Nanobody substitutions at the surface of ThiS

An isoleucine on a loop, offering a greasy side chain among charged neighbours, marked this site on ThiS, a thiamine biosynthesis protein from an unclassified Methyloversatilis. The binder was a nanobody, numbered here sequentially along its chain. All structures were modelled, so every effect on binding is a prediction rather than a measurement.

Target: MTDPRPSLVTVNGQIERLDAVMSVGSLLDGKALRTRRIAVERNGEIVPRSAFDCTWLNHGDRVEIVVAVGGG

Starting nanobody: QVQLVESGGGLVQAEGSLRLSCLVSGDTSDAIMIGWYRQAPGKQREFVARIILDILIRYADSVRGRFTISKDNSKKTLYLQMGSLQPEDTAVYYCRLIGDDDYWGQGTQVTVSS

This is the structural model for those sequences.
């Protein structure tokens, strides 16, 4: 029996399924976070904003998204 | 334009201490991370310590417990307090700031003699 399921990643401690090959940028778009003041770590390394669209997510990746806290 | 200027490097004996400074100038309104990296001769540049959005502090396993990152926003200065230094800590230490763009300082040499 073959499991056809797509890749799984952990985002801020929660397992999420990737339905397609996705970049960090695409993940952020789906969460409406790309334009927010955020920091992204992938497997313990910072992903600069300029690299969001060229950093691809793989099965087992650990992603931490930190959103700036601010009263504006 | 962001500029990063490291200082405080030098020669120190094993088990000694040193404090590095990184003076930050320019527009940092888009900054998300500021931190320290190092590169020993013949090795890849490696992460040492970082502050993320003034919320999280991360350390490489090899320096946890010996190094402390901090910053003073009024002086626009990032610090790395290095204690219990060993010859393996010998490297050029770089300040890095990430925002929309990725900025590096020119580095400061730290040499730990046995």
């Amino acid at each position: 029996m073959t499991d056809p399921r797509p890749s799984l990643v952990t985002v801020n401690g929660q397992i999420e399924r990737l339905d397609a090959v996705m970049s960090v940028g695409s993940l952020l778009d789906g969460k409406a976070l790309r334009t927010r003041r955020i920091a992204v770590e992938r497997n313990g390394e910072i992903v600069p904003r300029s690299a969001f669209d060229c950093t691809w997510l793989n099965h087992g990746d650990r992603v931490e998204i930190v959103v700036a806290v601010g009263g504006g | 334009q962001v500029q990063l200027v490291e200082s405080g490097g030098g020669l120190v004996q094993a088990e000694g201490s040193l404090r590095l400074s990184c003076l930050v100038s320019g527009d940092t309104s888009d900054a998300i991370m500021i931190g320290w990296y190092r590169q020993a001769p013949g090795k890849q540049r490696e992460f040492v310590a970082r502050i993320i959005l003034d919320i999280l502090i991360r350390y490489a396993d090899s320096v946890r417990g010996r190094f402390t990152i901090s910053k003073d926003n009024s002086k626009k200065t990032l610090y790395l307090q290095m204690g219990s230094l060993q010859p393996e800590d010998t490297a050029v230490y770089y300040c890095r700031l990430i925002g929309d763009d990725d900025y590096w300082g020119q580095g400061t040499q730290v040499t730990v003699s046995s």

Initially, the binder's Met33, Arg50, Ile52 and Ile98 surrounded that isoleucine, target Ile46. Binder Leu53 lay across target Arg37 to Ala39 and Val66 to Ala68, a patch formed by two strands and their adjoining loops. Salt bridges joined binder Arg50 and Arg58 to target Glu41, and binder Asp100 to target Arg49. Each design was made from, and compared with, the best so far, called the template. All substitutions were in the binder.

1. Probably, p.Ser29Asn left the binder holding the target about as tightly. This CDR1 position only grazed target Arg37, whether as serine or asparagine, so exchanging one small polar group for another had little to act on. The template stayed as it was.

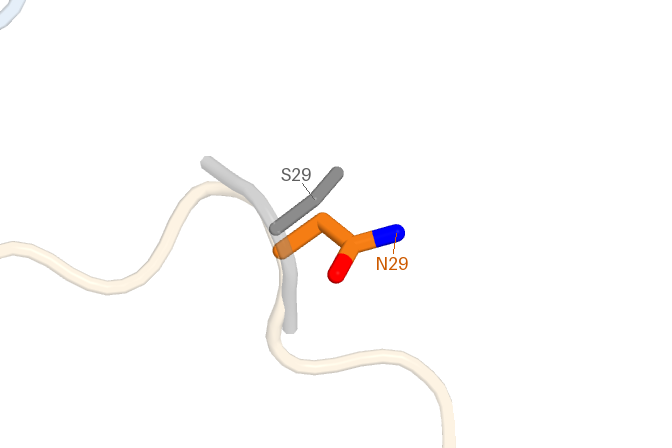
The p.Ser29Asn site, with no target residue near enough to draw; close-ups show the old side chain in gray, the new in orange and target residues in blue. The close-ups each come from a single predicted structure, whose polar contacts are dashed; only those that persist from model to model count as bonds in the text.

2. When introduced together, p.Asp30Trp, p.Met33Tyr, p.Arg50Trp and p.Arg58His were predicted to impair binding. In the template, CDR1 Asp30 brushed target Arg37 and Met33 rested on target Ile46, while both CDR2 arginines paired with target Glu41. The variant could not be placed reliably on the target. Crowding by the rings or loss of positive charge may have contributed, but no single substitution could be blamed, and none was kept.

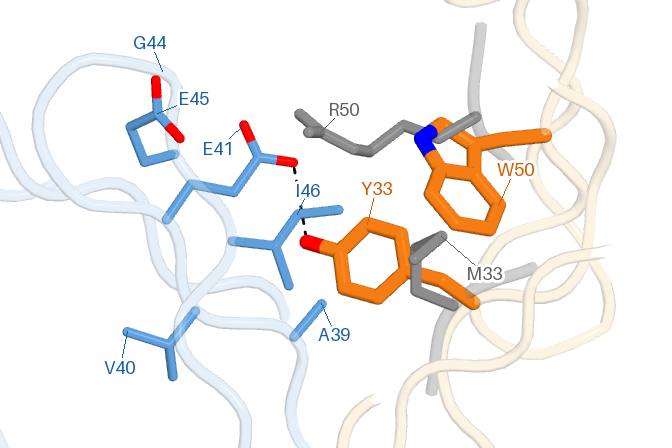
Substitutions p.Met33Tyr and p.Arg50Trp, with target Ala39, Glu41, Gly44 and Ile46 among the residues drawn.

3. The interaction between the target and the p.Ile32Arg, p.Arg50Leu variant was predicted to suffer badly. CDR1 Ile32 had covered target Ala39, and binder Arg50 had engaged target Glu41, Ile46 and the Gly44 backbone. No dependable binding geometry emerged. A long cation plausibly fitted poorly on a nonpolar spot near target Arg37, although the leucine's share was unknown. Both were dropped.

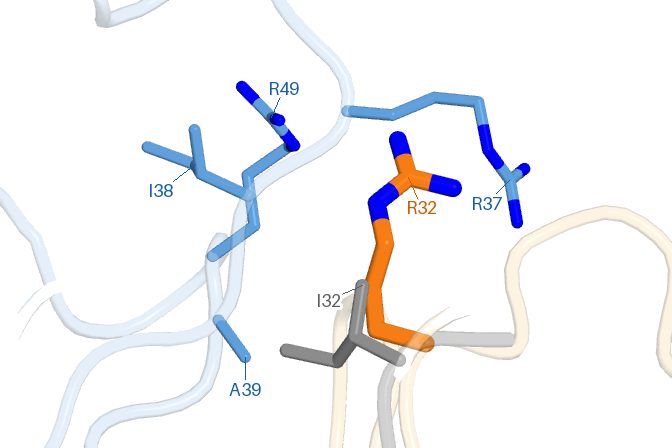
Substitution p.Ile32Arg with target Arg37, Ile38, Ala39 and Arg49.

4. Grafting p.Asp100Tyr onto the template left its predicted grip essentially unchanged. This CDR3 position gave up its salt bridge to target Arg49 but now lay against the helical Arg49 and Ser50, hydrogen bonding to the latter through its backbone. Binder Asp101 also bonded to target Ser50, while binder Ile52 left target Glu41. Gains and losses apparently cancelled, and the template was retained.

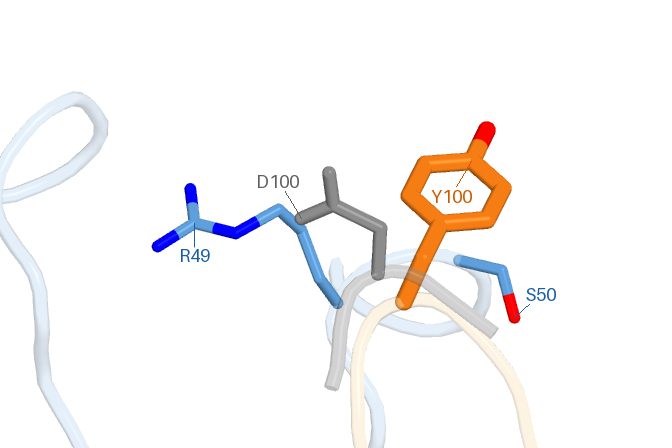
Substitution p.Asp100Tyr with target Arg49 and Ser50.

5. With p.Thr28Ser, the binder probably held the target about as tightly as before. Neither residue made lasting contact from this CDR1 position, so the missing methyl group presumably went unnoticed. It was not carried forward.

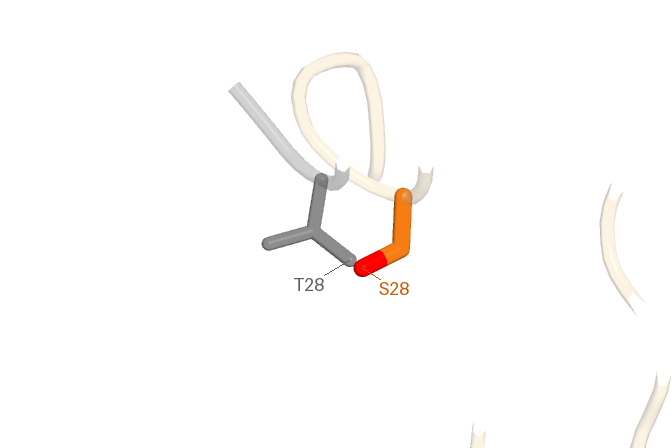
The p.Thr28Ser site, with no target residue close enough to show.

6. Introduced as a set, p.Ser29Asp, p.Met33Glu, p.Asp54Gly and p.Arg58His severely impaired predicted binding. Binder Ser29 had been peripheral and CDR2 Asp54 had no stable partner, but Met33 had contacted target Ile46 and Arg58 had paired with target Glu41. The model settled on no convincing complex. A carboxylate facing isoleucine and a forfeited salt bridge were both reasonable suspects, though neither was tested alone. The set was discarded.

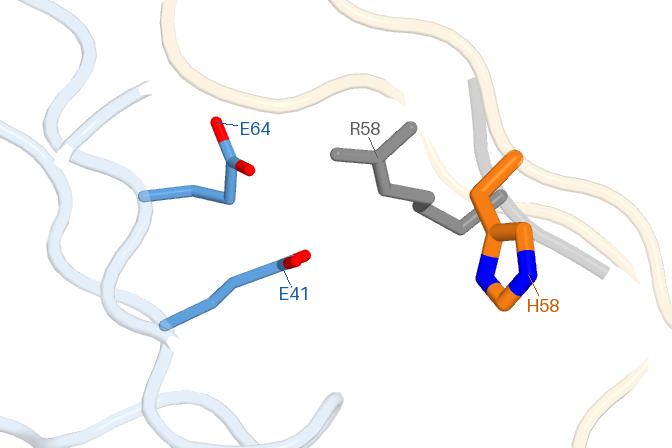
Substitution p.Arg58His with target Glu41 and Glu64.

7. The modelled interaction between the target and the p.Ile98Met variant was largely unaffected. Methionine covered target Ile46 and Pro48 from CDR3 as isoleucine had, and binder Leu56 picked up target Val66. Either hydrophobic side chain seemed adequate in this setting, and the template stood.

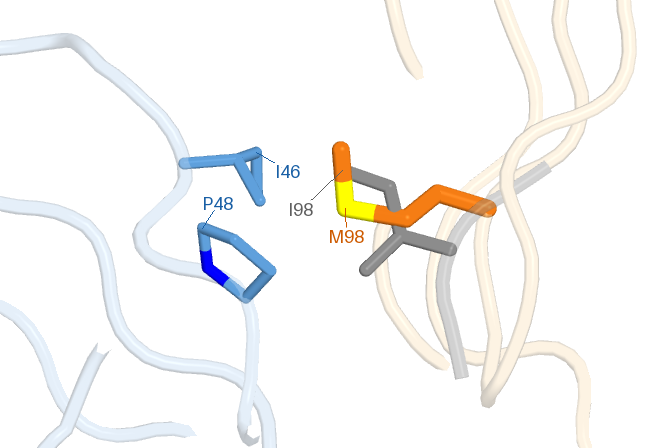
Substitution p.Ile98Met with target Ile46 and Pro48.

8. Grafting p.Arg50Ser and p.Ile98Val onto the template improved its predicted grip. Serine surrendered the arginine's contacts with target Glu41, Gly44 and Ile46, while valine still covered target Ile46 and Pro48. Binder Ile32 reached target Ile46 as binder Ile52 left it, and CDR3 gained hydrogen bonds, from Gly99 to target Arg49 between backbones and from Asp101 to target Ser50. Smaller side chains may have let the loops settle closer, though their separate effects were unresolved. This became the template.

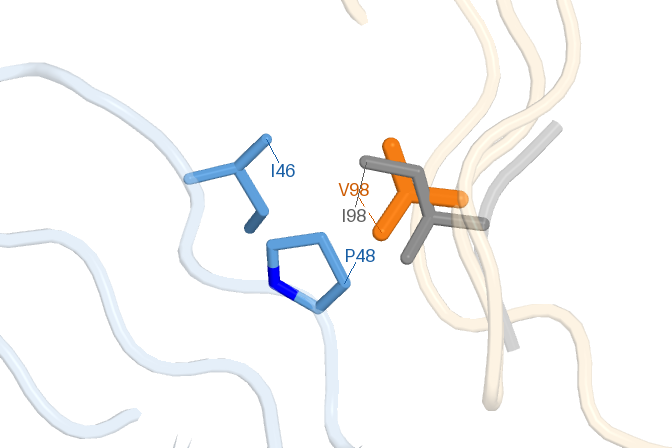
Substitution p.Ile98Val with target Ile46 and Pro48.

9. Probably, p.Leu53Phe left the binder attached less tightly. The ring kept most of leucine's footprint beneath CDR2 but lost target Val67, and a new contact between binder Leu56 and target Val66 did not make up the difference. A flat ring may have followed this surface less well than a branched chain. Leucine stayed.

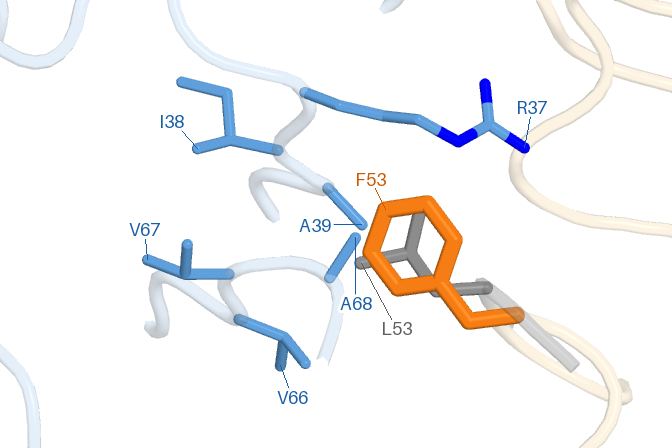
Substitution p.Leu53Phe with target Arg37 to Ala39 and Val66 to Ala68.

10. When introduced together, p.Leu53Phe and p.Gly99Glu had little effect on predicted binding. Phenylalanine again missed target Val67. Glutamate lost the glycine's backbone bond and only skimmed target Arg49, and binder Arg58 no longer leaned on target Glu41. The contacts did not explain why the pair fared better than phenylalanine alone, though longer-range attraction between glutamate and target Arg49 was conceivable. The template was unchanged.

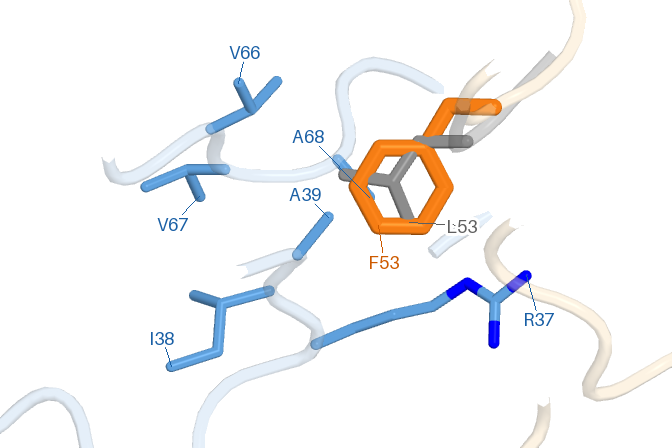
Substitution p.Leu53Phe in the paired design, with target Arg37 to Ala39 and Val66 to Ala68.

11. The interaction between the target and the p.Ile32Val variant was predicted to benefit. Isoleucine had spanned target Ala39 and Ile46, whereas valine sat on the strand residues Ile38 and Ala39, and binder Ile52 settled against target Val66. Removing one methylene group apparently gave CDR1 a snugger seat on the strand. This design became the template.

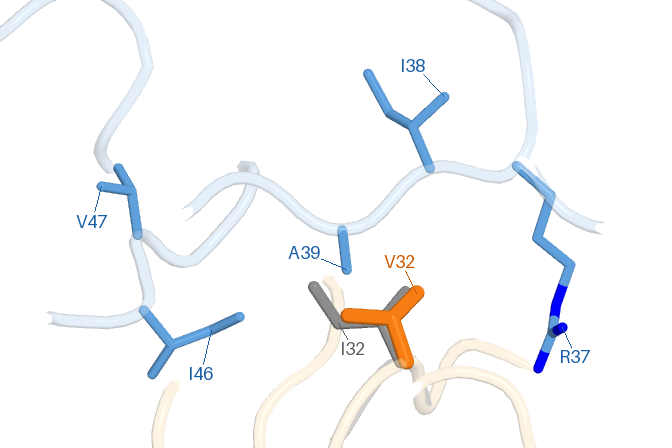
Substitution p.Ile32Val with target Arg37, Ile38, Ala39, Ile46 and Val47.

12. Grafting p.Val98Met onto the template greatly loosened its predicted grip. Methionine still met target Ile46 and Pro48, and binder Ile52 gained target Glu41, but the backbone bonds from binder Gly99 and Asp100 to target Arg49 and Ser50 disappeared. The starting design had lacked those bonds and tolerated methionine, which suggested that the longer chain became costly only once CDR3 lay close to the helix. Valine was retained.

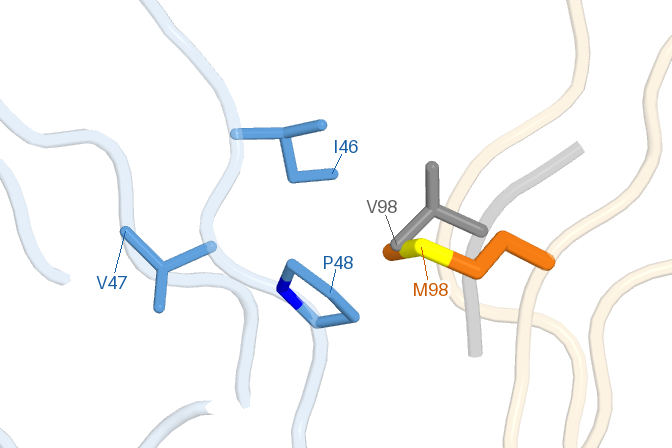
Substitution p.Val98Met with target Ile46, Val47 and Pro48.

13. Together, p.Asp30Ser, p.Met33Ile, p.Ile55Phe and p.Asp100Gln probably left the binder holding the target more tightly. Position 30 stayed out of contact, while Ile33 added target Ala39 to methionine's contact with Ile46. In CDR2, Phe55 exchanged contact with target Val69 for a glancing touch on Val66. Gln100 lost the salt bridge but lay along target Arg49 and bonded to its backbone as well as that of Ser50. Binder Asp54 also formed a salt bridge with target Arg37, and binder Arg96 reached target Ile46. The credit could not be divided, and all four entered the template.

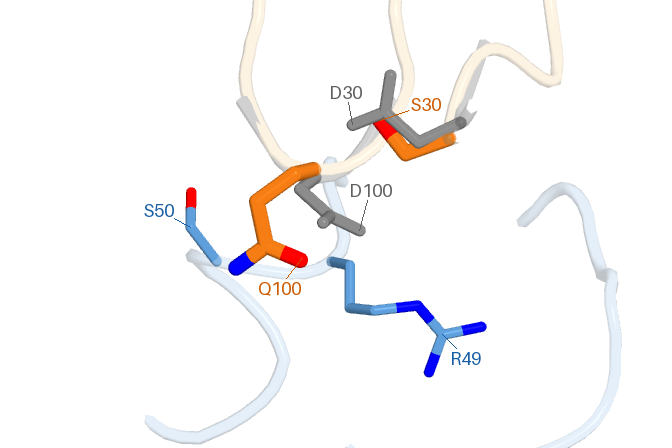
Substitutions p.Asp100Gln and p.Asp30Ser, with target Arg49 and Ser50.

14. When introduced into this binder, p.Leu53Val and p.Arg96Phe were predicted to impair binding sharply. Valine reached only target Val66 and Ala68, abandoning Arg37 to Ala39 and Val67. In CDR3, phenylalanine preserved the arginine's contact with target Ile46, and binder Asp102 gained target Pro48. The shrunken footprint at position 53 seemed the likelier cause, though it was not isolated. Neither was kept.

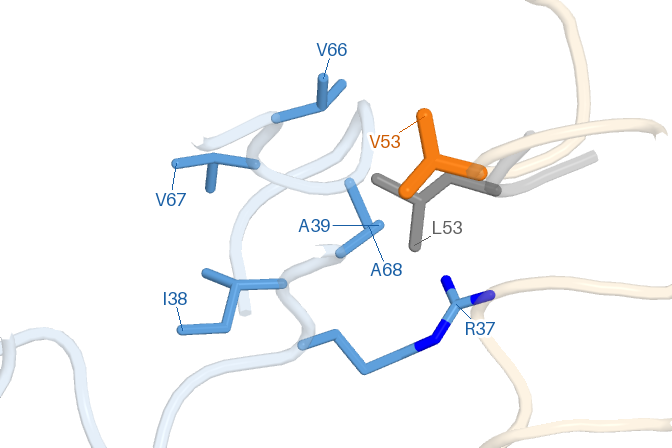
Substitution p.Leu53Val with target Arg37 to Ala39 and Val66 to Ala68.

15. The computed interaction between the target and the p.Leu53Ile, p.Gln100Arg variant suffered. Isoleucine, like phenylalanine and valine, lost target Val67. Arginine preserved the backbone bonds to target Arg49 and Ser50 but no longer lay along Arg49. Altered branching at one position or charge repulsion at the other could have been responsible, and the template remained.

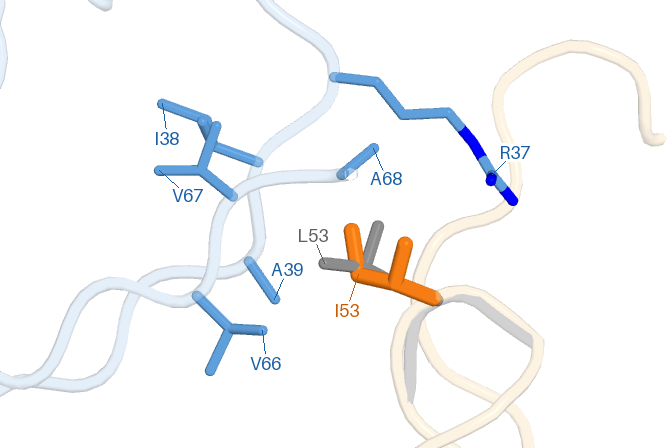
Substitution p.Leu53Ile with target Arg37 to Ala39 and Val66 to Ala68.

16. Grafting p.Gly99Gln onto the template markedly loosened its predicted grip. Glutamine merely brushed target Pro48 and Arg49, and the backbone bond to Arg49 vanished. Glycine's flexibility may have enabled that bond, since glutamate had also broken it. Glutamate had brought no net penalty, however, with a different charge and in a different background, so the lost bond alone did not explain the size of this drop. Glycine stayed.

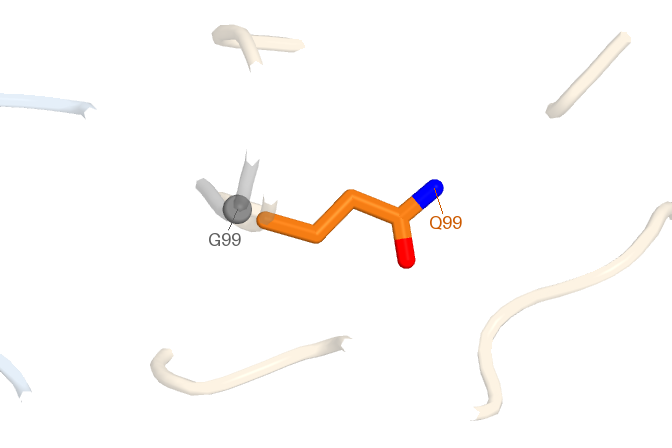
The p.Gly99Gln site, with no target residue within drawing range.

The best design overall was design 13, carrying p.Asp30Ser, p.Ile32Val, p.Met33Ile, p.Arg50Ser, p.Ile55Phe, p.Ile98Val and p.Asp100Gln. It was predicted to bind far better than the starting nanobody, with moderate confidence in its interface.

Final nanobody: QVQLVESGGGLVQAEGSLRLSCLVSGDTSSAVIIGWYRQAPGKQREFVASIILDFLIRYADSVRGRFTISKDNSKKTLYLQMGSLQPEDTAVYYCRLVGQDDYWGQGTQVTVSS

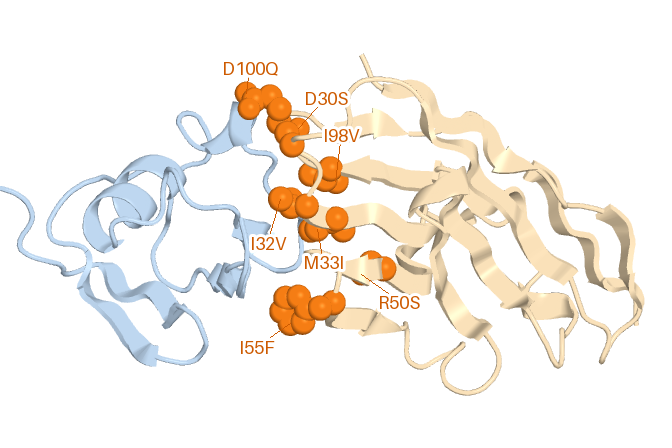
The whole final complex, with the target pale blue, the binder pale orange and side chains differing from the start as orange spheres.

For this target, the predictions favored compact aliphatic side chains on the nonpolar surface: binder Val32 on target Ile38 and Ala39, Ile33 on Ala39 and Ile46, and Val98 on Ile46 and Pro48. Leucine best suited binder position 53, where it alone reached target Val67, with binder Ile52 and Leu56 alongside on target Val66.

At the polar edges, the favored arrangement laid the backbone of binder Gly99 and Gln100 against target Arg49 and Ser50, supported by binder Asp101, while the binder's Ala31 backbone and Asp54 held target Arg37. The original salt bridges from binder positions 50 and 100 appeared dispensable, and conservative changes at 28 and 29 offered nothing. The predictions argued against methionine at 98 once CDR3 was seated, glutamine at 99 and replacing Leu53. Less certainly, because these came only in combinations, they discouraged charged or aromatic residues at binder position 33 and arginine at 32 or 100.